Client: The target is the ZHER2 Affibody, an engineered protein derived from Staphylococcus aureus: MGSSHHHHHHLQVDNKFNKEMRNAYWEIALLPNLNNQQKRAFIRSLYDDPSQSANLLAEAKKLNDAQAPK

The starting nanobody, numbered sequentially along its chain, is: AVQLQASGGGFVQPGGSLRLSCAASGFTSSIEVMGWFRQAPGKEREFVSAIYWSDGSTYYADSVKGRFTISRDNSKNTVYLQMNSLRAEDTATYYCAAGDLMEFLLDQEYLYWGQGTQVTVSS

Computed backbone of the complex, before any changes:
């Protein structure tokens, strides 16, 4: 269990997971019709409970669409 | 301690171009993201662009997408912001920042910040 896990700790723990979560965070952060406070709220919720990522992203996109001009 | 040195600001006419540079010293492995924010007088500071250090993935605010390009030089721990087709609305103080992803997204007060460099787009 020893040394091979330390490679895991700083390389792989989240390369794939971090990419998916990273992309979800940025997807929210770059939504054009949310204000900064709304973006922070969704991102904090995603950070607090990553298992809800698909649901939170869908809700953020829904709010963004509802706030679009026209 | 990480220190960020931003440069390249100036005065330019609409439609012009500028290239900003941000060099990092004291670089640590805790830095995942480097990027740019800007703030015009009377407005909130806003995200402009970021680059993810490990794989070079880039992210842009909608207002600059297609006009600005962020890039990096890993050998110099430096990021660049190529700003093309500049508009009056791009007038702002531009700040380089570095840190981890959550700092960029949520806790920006904990980022390492460079001094601002002024970009003024005026006829």

Consultant: All structures and binding outcomes here are a model's predictions, and none is measured.

Client: The first round changes the binder's M to R at position 102, in CDR3. What happens?

Consultant: Predicted binding is about the same, so the starting design remains the baseline. The mutation puts a positive charge in place of a hydrophobic side chain, but neither version has a reliable placement on the target, so there are no contacts to compare.

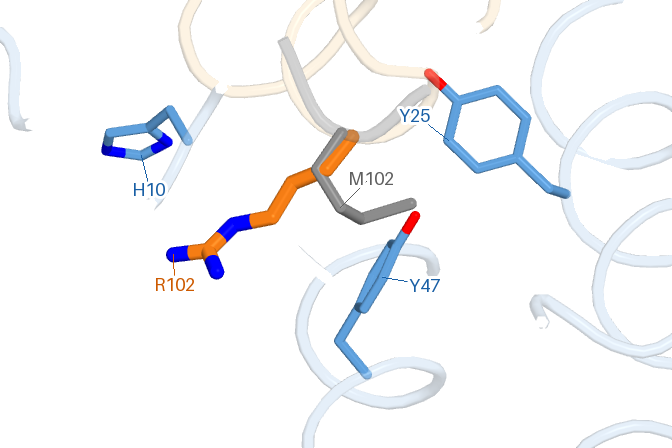
M to R at position 102, with the old binder laid onto the new pose, the old side chain gray, the new one orange and target H10, Y25 and Y47 blue. Each close-up shows one of several predicted models, with close polar atoms joined by dashes; the discussion ignores those that don't recur across predictions.

Client: What about Y to W at position 52 and Y to F at position 59, in CDR2, with F to D at position 104, in CDR3?

Consultant: The combination is predicted to impair binding. It enlarges one ring, strips a hydroxyl from another and replaces a third with an acid. The pose stays uncertain, and no single mutation can be blamed.

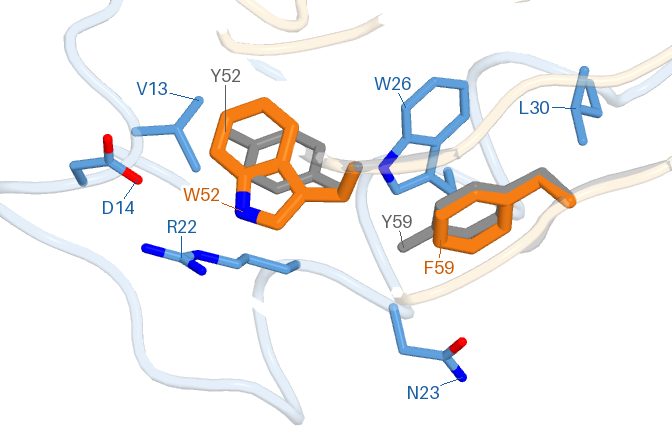
Y to W at position 52 and Y to F at position 59, with the old binder overlaid on the new pose near target R22, W26 and L30.

Client: And Y to R at position 52 alone?

Consultant: That is computed to be unfavorable. A flexible cation replaces the aromatic ring, but without a dependable pose, contacts offer no explanation.

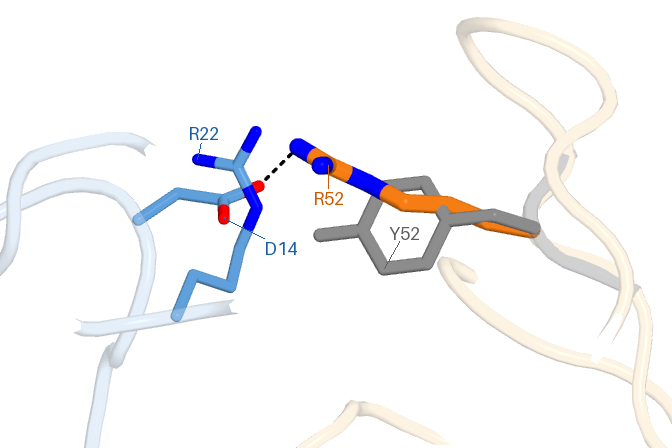
Y to R at position 52, with the old binder overlaid on the new pose near target D14 and R22.

Client: How does M to W at position 102 fare?

Consultant: It is predicted to be harmless, with no real gain. The bulky ring leaves the placement unresolved, as arginine does, and the baseline stands.

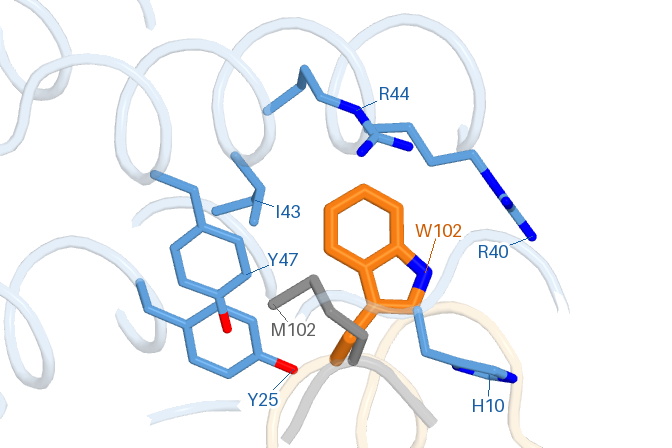
M to W at position 102, with the old binder overlaid on the new pose near target Y25, I43 and Y47.

Client: This round combines S to D at position 57, in CDR2, with M to R at position 102 and F to W at position 104. What follows?

Consultant: Predicted binding is stronger, and all three mutations enter the baseline. A well-defined pose now appears. Binder D57 forms salt bridges with target K19 and R22, matching an acid to a basic patch. Binder R102 lies against target Y47 and makes a backbone hydrogen bond to it, while binder W104 sets its broad ring against target W26. Arginine alone makes little difference in the first round, which suggests that one or both of the other mutations are needed, but their shares cannot be separated.

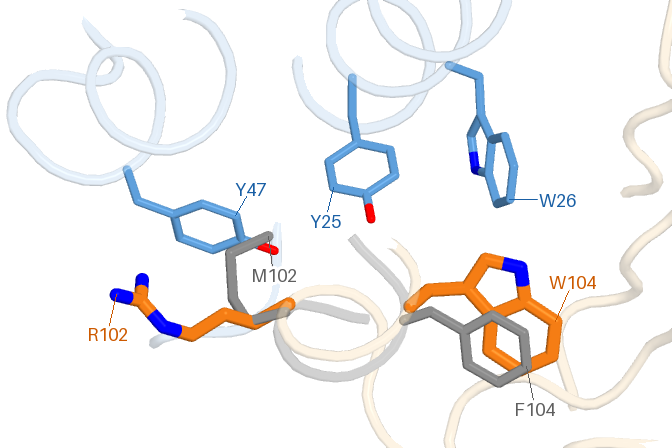
M to R at position 102 and F to W at position 104, with target Y25, W26 and Y47.

Client: On that baseline, what does Y to S at position 52 do?

Consultant: It is predicted to improve binding greatly, and S52 is carried forward. The tyrosine rests on target R22 and W26 and hydrogen bonds to W26, whereas serine only grazes R22. Binder D57 also loses its salt bridge to target R22. In exchange, binder V33 reaches target W26 and binder Y59 reaches target L30. A plausible reading is that the large ring keeps its neighbors from settling onto this hydrophobic patch. A residue can make attractive contacts and still be in the way.

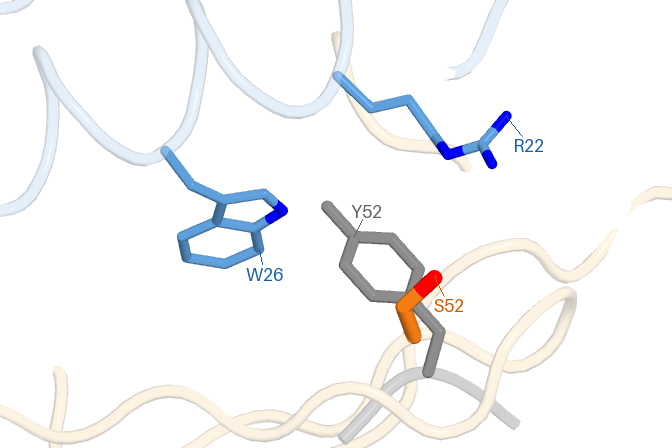
Y to S at position 52, with target R22 and W26.

Client: What comes of Y to M at position 59?

Consultant: The design is much less likely to bind, by the model. Methionine touches target W26 and L30 just as tyrosine does, but the pose moves. Binder V33 leaves target W26 and binder E32 leaves target K16, while binder L105 trades target K39 for W26 and A29. A flexible chain may be unable to hold the orientation that a flat, rigid ring supports.

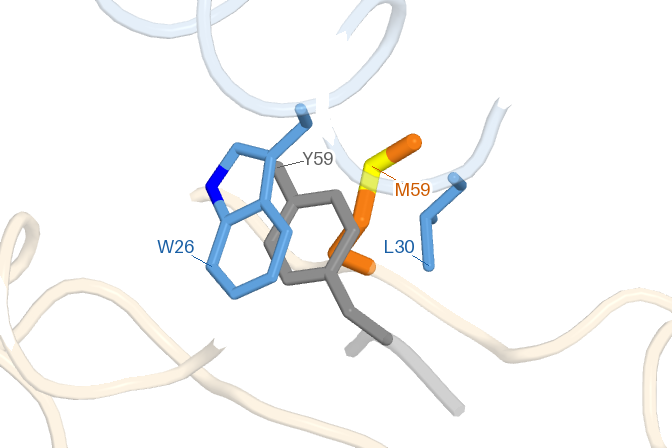
Y to M at position 59, with target W26 and L30.

Client: And Y to A at position 59?

Consultant: This mutation is predicted to be harmful. Alanine keeps contact with target W26 but falls short of L30, and binder V33 loses target W26. Binder D57 regains its salt bridge with target R22, which apparently does not make up for the thinner hydrophobic packing.

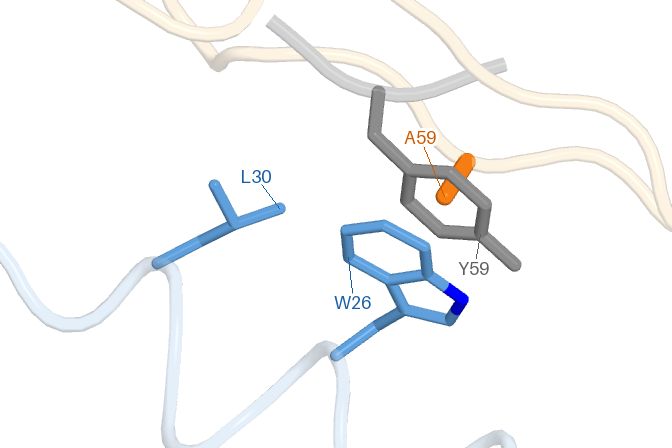
Y to A at position 59, with target W26 and L30.

Client: Suppose we take A to M at position 50 and D to W at position 55, in CDR2, plus Y to N at position 110, in CDR3?

Consultant: Together they are computed to be highly unfavorable. In the baseline, binder A50 sits against target W26, binder D55 pairs with target R22, and binder Y110 leans on target H6 and H9. The variant has no trustworthy pose. Crowding at position 50, the lost charge and the lost ring could each contribute.

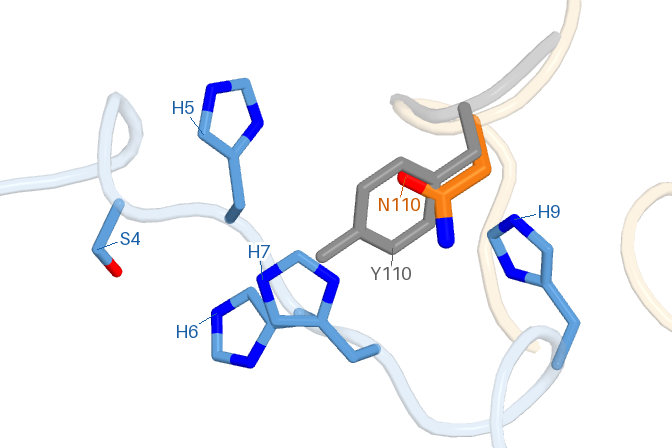
Y to N at position 110, with the variant laid onto the earlier design's pose near target H5, H6 and H9.

Client: What does Y to I at position 59 give?

Consultant: Much weaker predicted binding. Isoleucine retains target W26 but loses L30, and the binder shifts. New contacts form, including a salt bridge from binder D107 to target R40, but binder L105 gives up its packing and backbone hydrogen bond with that arginine. With methionine, alanine and isoleucine all behind tyrosine, hydrophobicity alone seems insufficient here. The two that move the pose cost the most.

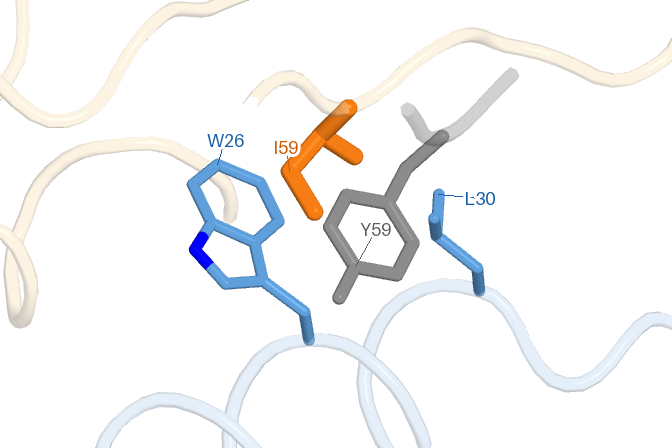
Y to I at position 59, with target W26 and L30.

Client: How about R to S at position 102?

Consultant: It is predicted to impair binding severely. Serine preserves both the packing and the backbone hydrogen bond with target Y47. Elsewhere, binder V33 loses target W26 and binder L105 picks up target A29. Arginine's length or charge may matter, but these modest contact changes do not explain so large a drop.

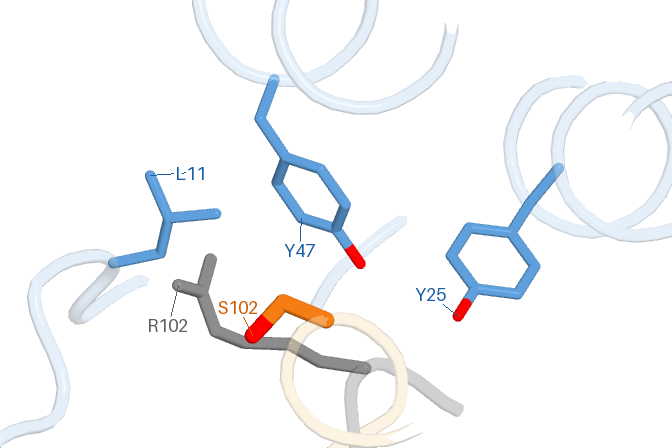
R to S at position 102, with target L11, Y25 and Y47.

Client: What is the effect of Y to R at position 110?

Consultant: By the model, this variant is less likely to bind. Tyrosine lies against target H6 and H9, while arginine finds no lasting partner. Binder E32, V33 and Y59 also lose their respective contacts with target K16, W26 and L30, so the ring may help steady the wider interface.

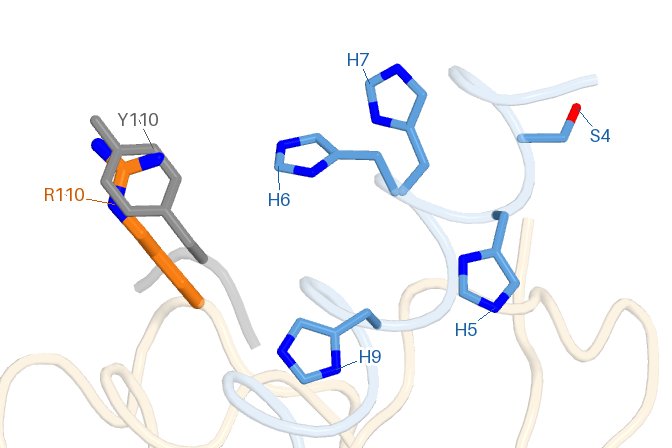
Y to R at position 110, with target S4, H5, H6, H7 and H9.

Client: And W to V at position 104?

Consultant: That is predicted to be very harmful. Tryptophan presses against target W26, and with valine the model can no longer place the binder with confidence. A short, branched side chain probably cannot supply the reach and surface of the indole ring.

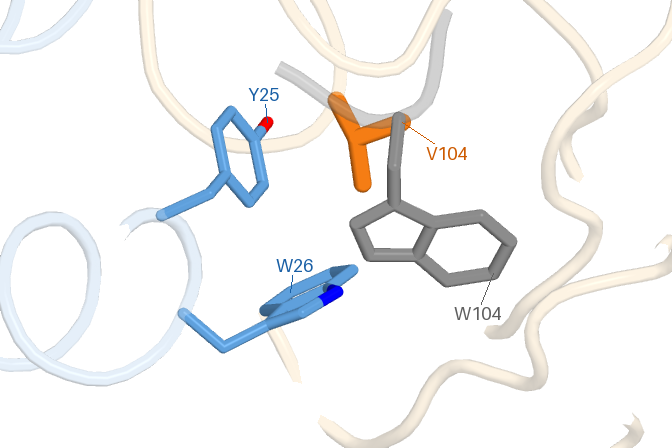
W to V at position 104, with target Y25 and W26.

Client: Also in CDR3, what happens with L to N at position 101?

Consultant: Predicted binding is far weaker. Leucine nestles among target F17, R22, Y25 and W26, with a backbone hydrogen bond to Y25. With asparagine, the pose becomes uncertain. The two side chains are similar in size, so the likely problem is a polar amide in largely aromatic surroundings, where it would shed water with little in return.

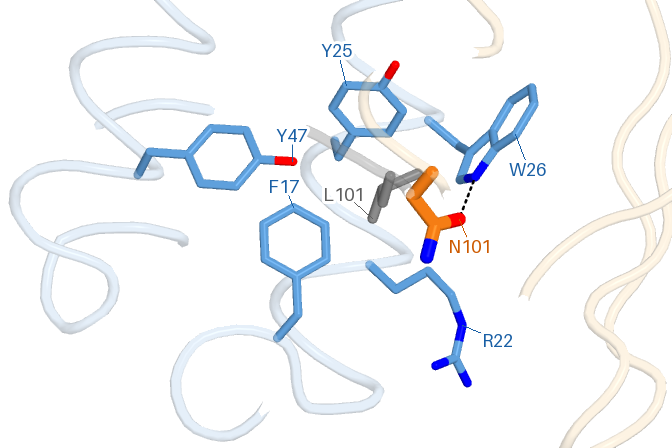
L to N at position 101, with target F17, R22, Y25, W26 and Y47.

Client: How does R to H at position 102 compare with the baseline?

Consultant: It is computed to be unfavorable. Histidine keeps arginine's packing and backbone hydrogen bond with target Y47, and binder L105 gains target A29, so the contacts leave the loss unexplained. Histidine costs less than serine, perhaps because it retains more bulk.

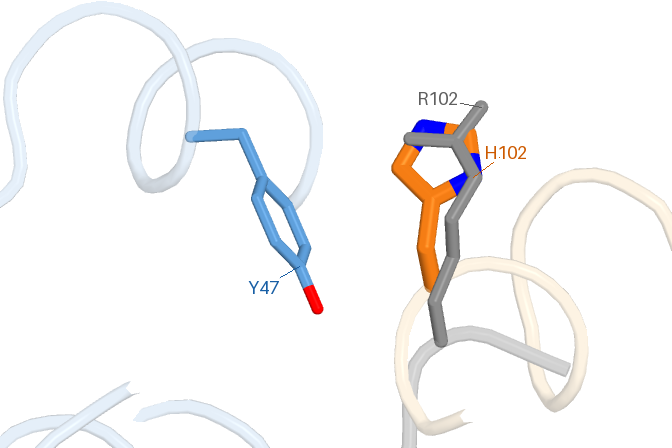
R to H at position 102, with target Y47.

Client: What about S to Y at position 52, R to M at position 102 and Y to E at position 110 together?

Consultant: The model makes this design far less likely to bind. The restored Y52 meets target R22 more fully than serine does, but binder M102 loses target Y47 and binder E110 loses the target histidines, and neither finds a stable alternative. The pose moves, separating binder V33 from target W26 and binder Y59 from target L30. This fits the earlier rounds at these positions without isolating a cause.

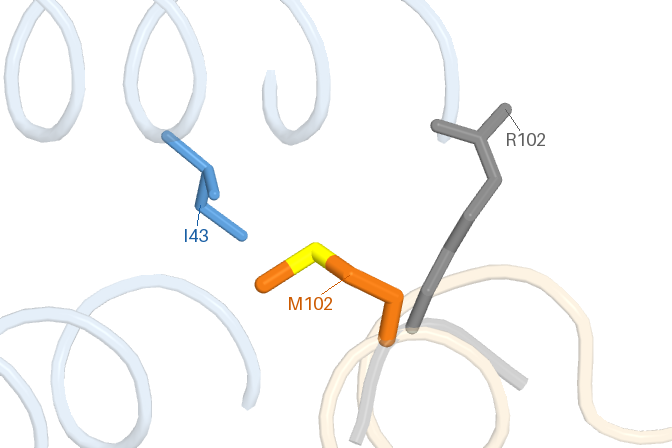
R to M at position 102, with the old binder overlaid on the new pose near target I43.

Client: What does E to D at position 103, in CDR3, do?

Consultant: The mutation is predicted to impair binding. Neither acid touches the target consistently, though binder L106 gains a backbone hydrogen bond to target R40 and binder E32 loses target K16. The shorter side chain might alter the loop's shape, but no direct contact accounts for the result.

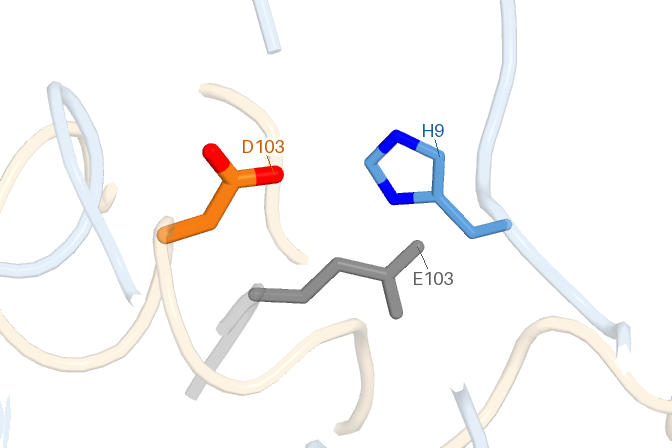
E to D at position 103, with target H9.

Client: And S to D at position 29, in CDR1?

Consultant: Predicted binding is essentially unchanged, and the baseline keeps serine. Its backbone hydrogen bond to target K16 gives way to a glancing contact from aspartate, suggesting that the bond contributes little. An acid near a lysine does not automatically form a salt bridge.

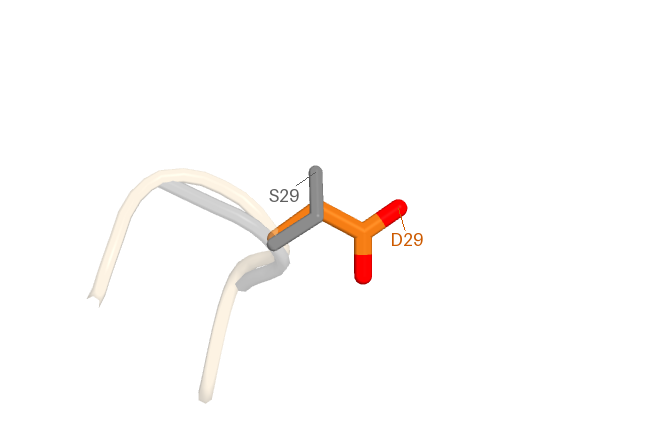
S to D at position 29, with the old binder overlaid on the new pose and no target residue close enough to draw.

Client: How does S to Q at position 54, in CDR2, turn out?

Consultant: It is predicted to be helpful, and Q54 joins the baseline. Both serine and glutamine merely brush target R22. A longer polar side chain is reasonable beside that charged residue, but the contacts do not reveal the source of the gain.

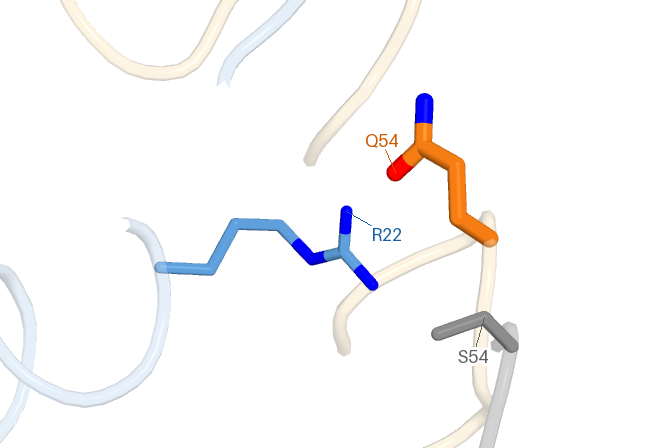
S to Q at position 54, with target R22.

Client: Which design is best overall?

Consultant: The one carrying Y to S at position 52, S to Q at position 54, S to D at position 57, M to R at position 102 and F to W at position 104. Its predicted binding is far stronger than the starting design's, and its interface is modelled with confidence.

Its sequence is: AVQLQASGGGFVQPGGSLRLSCAASGFTSSIEVMGWFRQAPGKEREFVSAISWQDGDTYYADSVKGRFTISRDNSKNTVYLQMNSLRAEDTATYYCAAGDLREWLLDQEYLYWGQGTQVTVSS

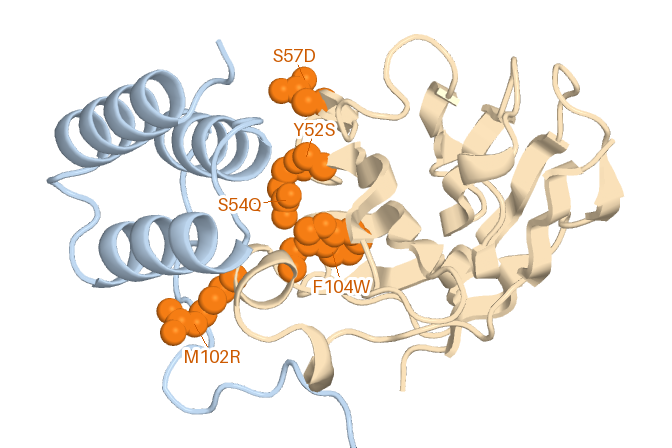
The whole final complex, with the target pale blue, the binder pale orange and side chains that differ from the start as orange spheres.

Client: What does this target want from a binder?

Consultant: The predictions favor close hydrophobic packing around target W26. On the binder, that means leucine at position 101, tryptophan at 104 and tyrosine at 59, which also reaches target L30. Binder V33, A50 and framework F47 complete the patch, and a small serine at 52 appears to give it room.

Beside it, binder D55 and D57 complement the basic patch of target K19 and R22, and glutamine is preferred to serine at binder position 54. Arginine at 102 is favored against target Y47. Binder L105 and L106 cover the target helix around R40 and I43, though neither is varied. Tyrosine is preferred at binder position 110, but it and Y112 contact the target's histidine tag region, so any benefit may not transfer to an untagged target.

The predictions argue against bulk at binder position 52, nonaromatic replacements at 59, a polar residue at 101, and shorter side chains at 102, 103 or 104. Above all, they favor keeping the packing around target W26 intact, even over gaining a salt bridge elsewhere.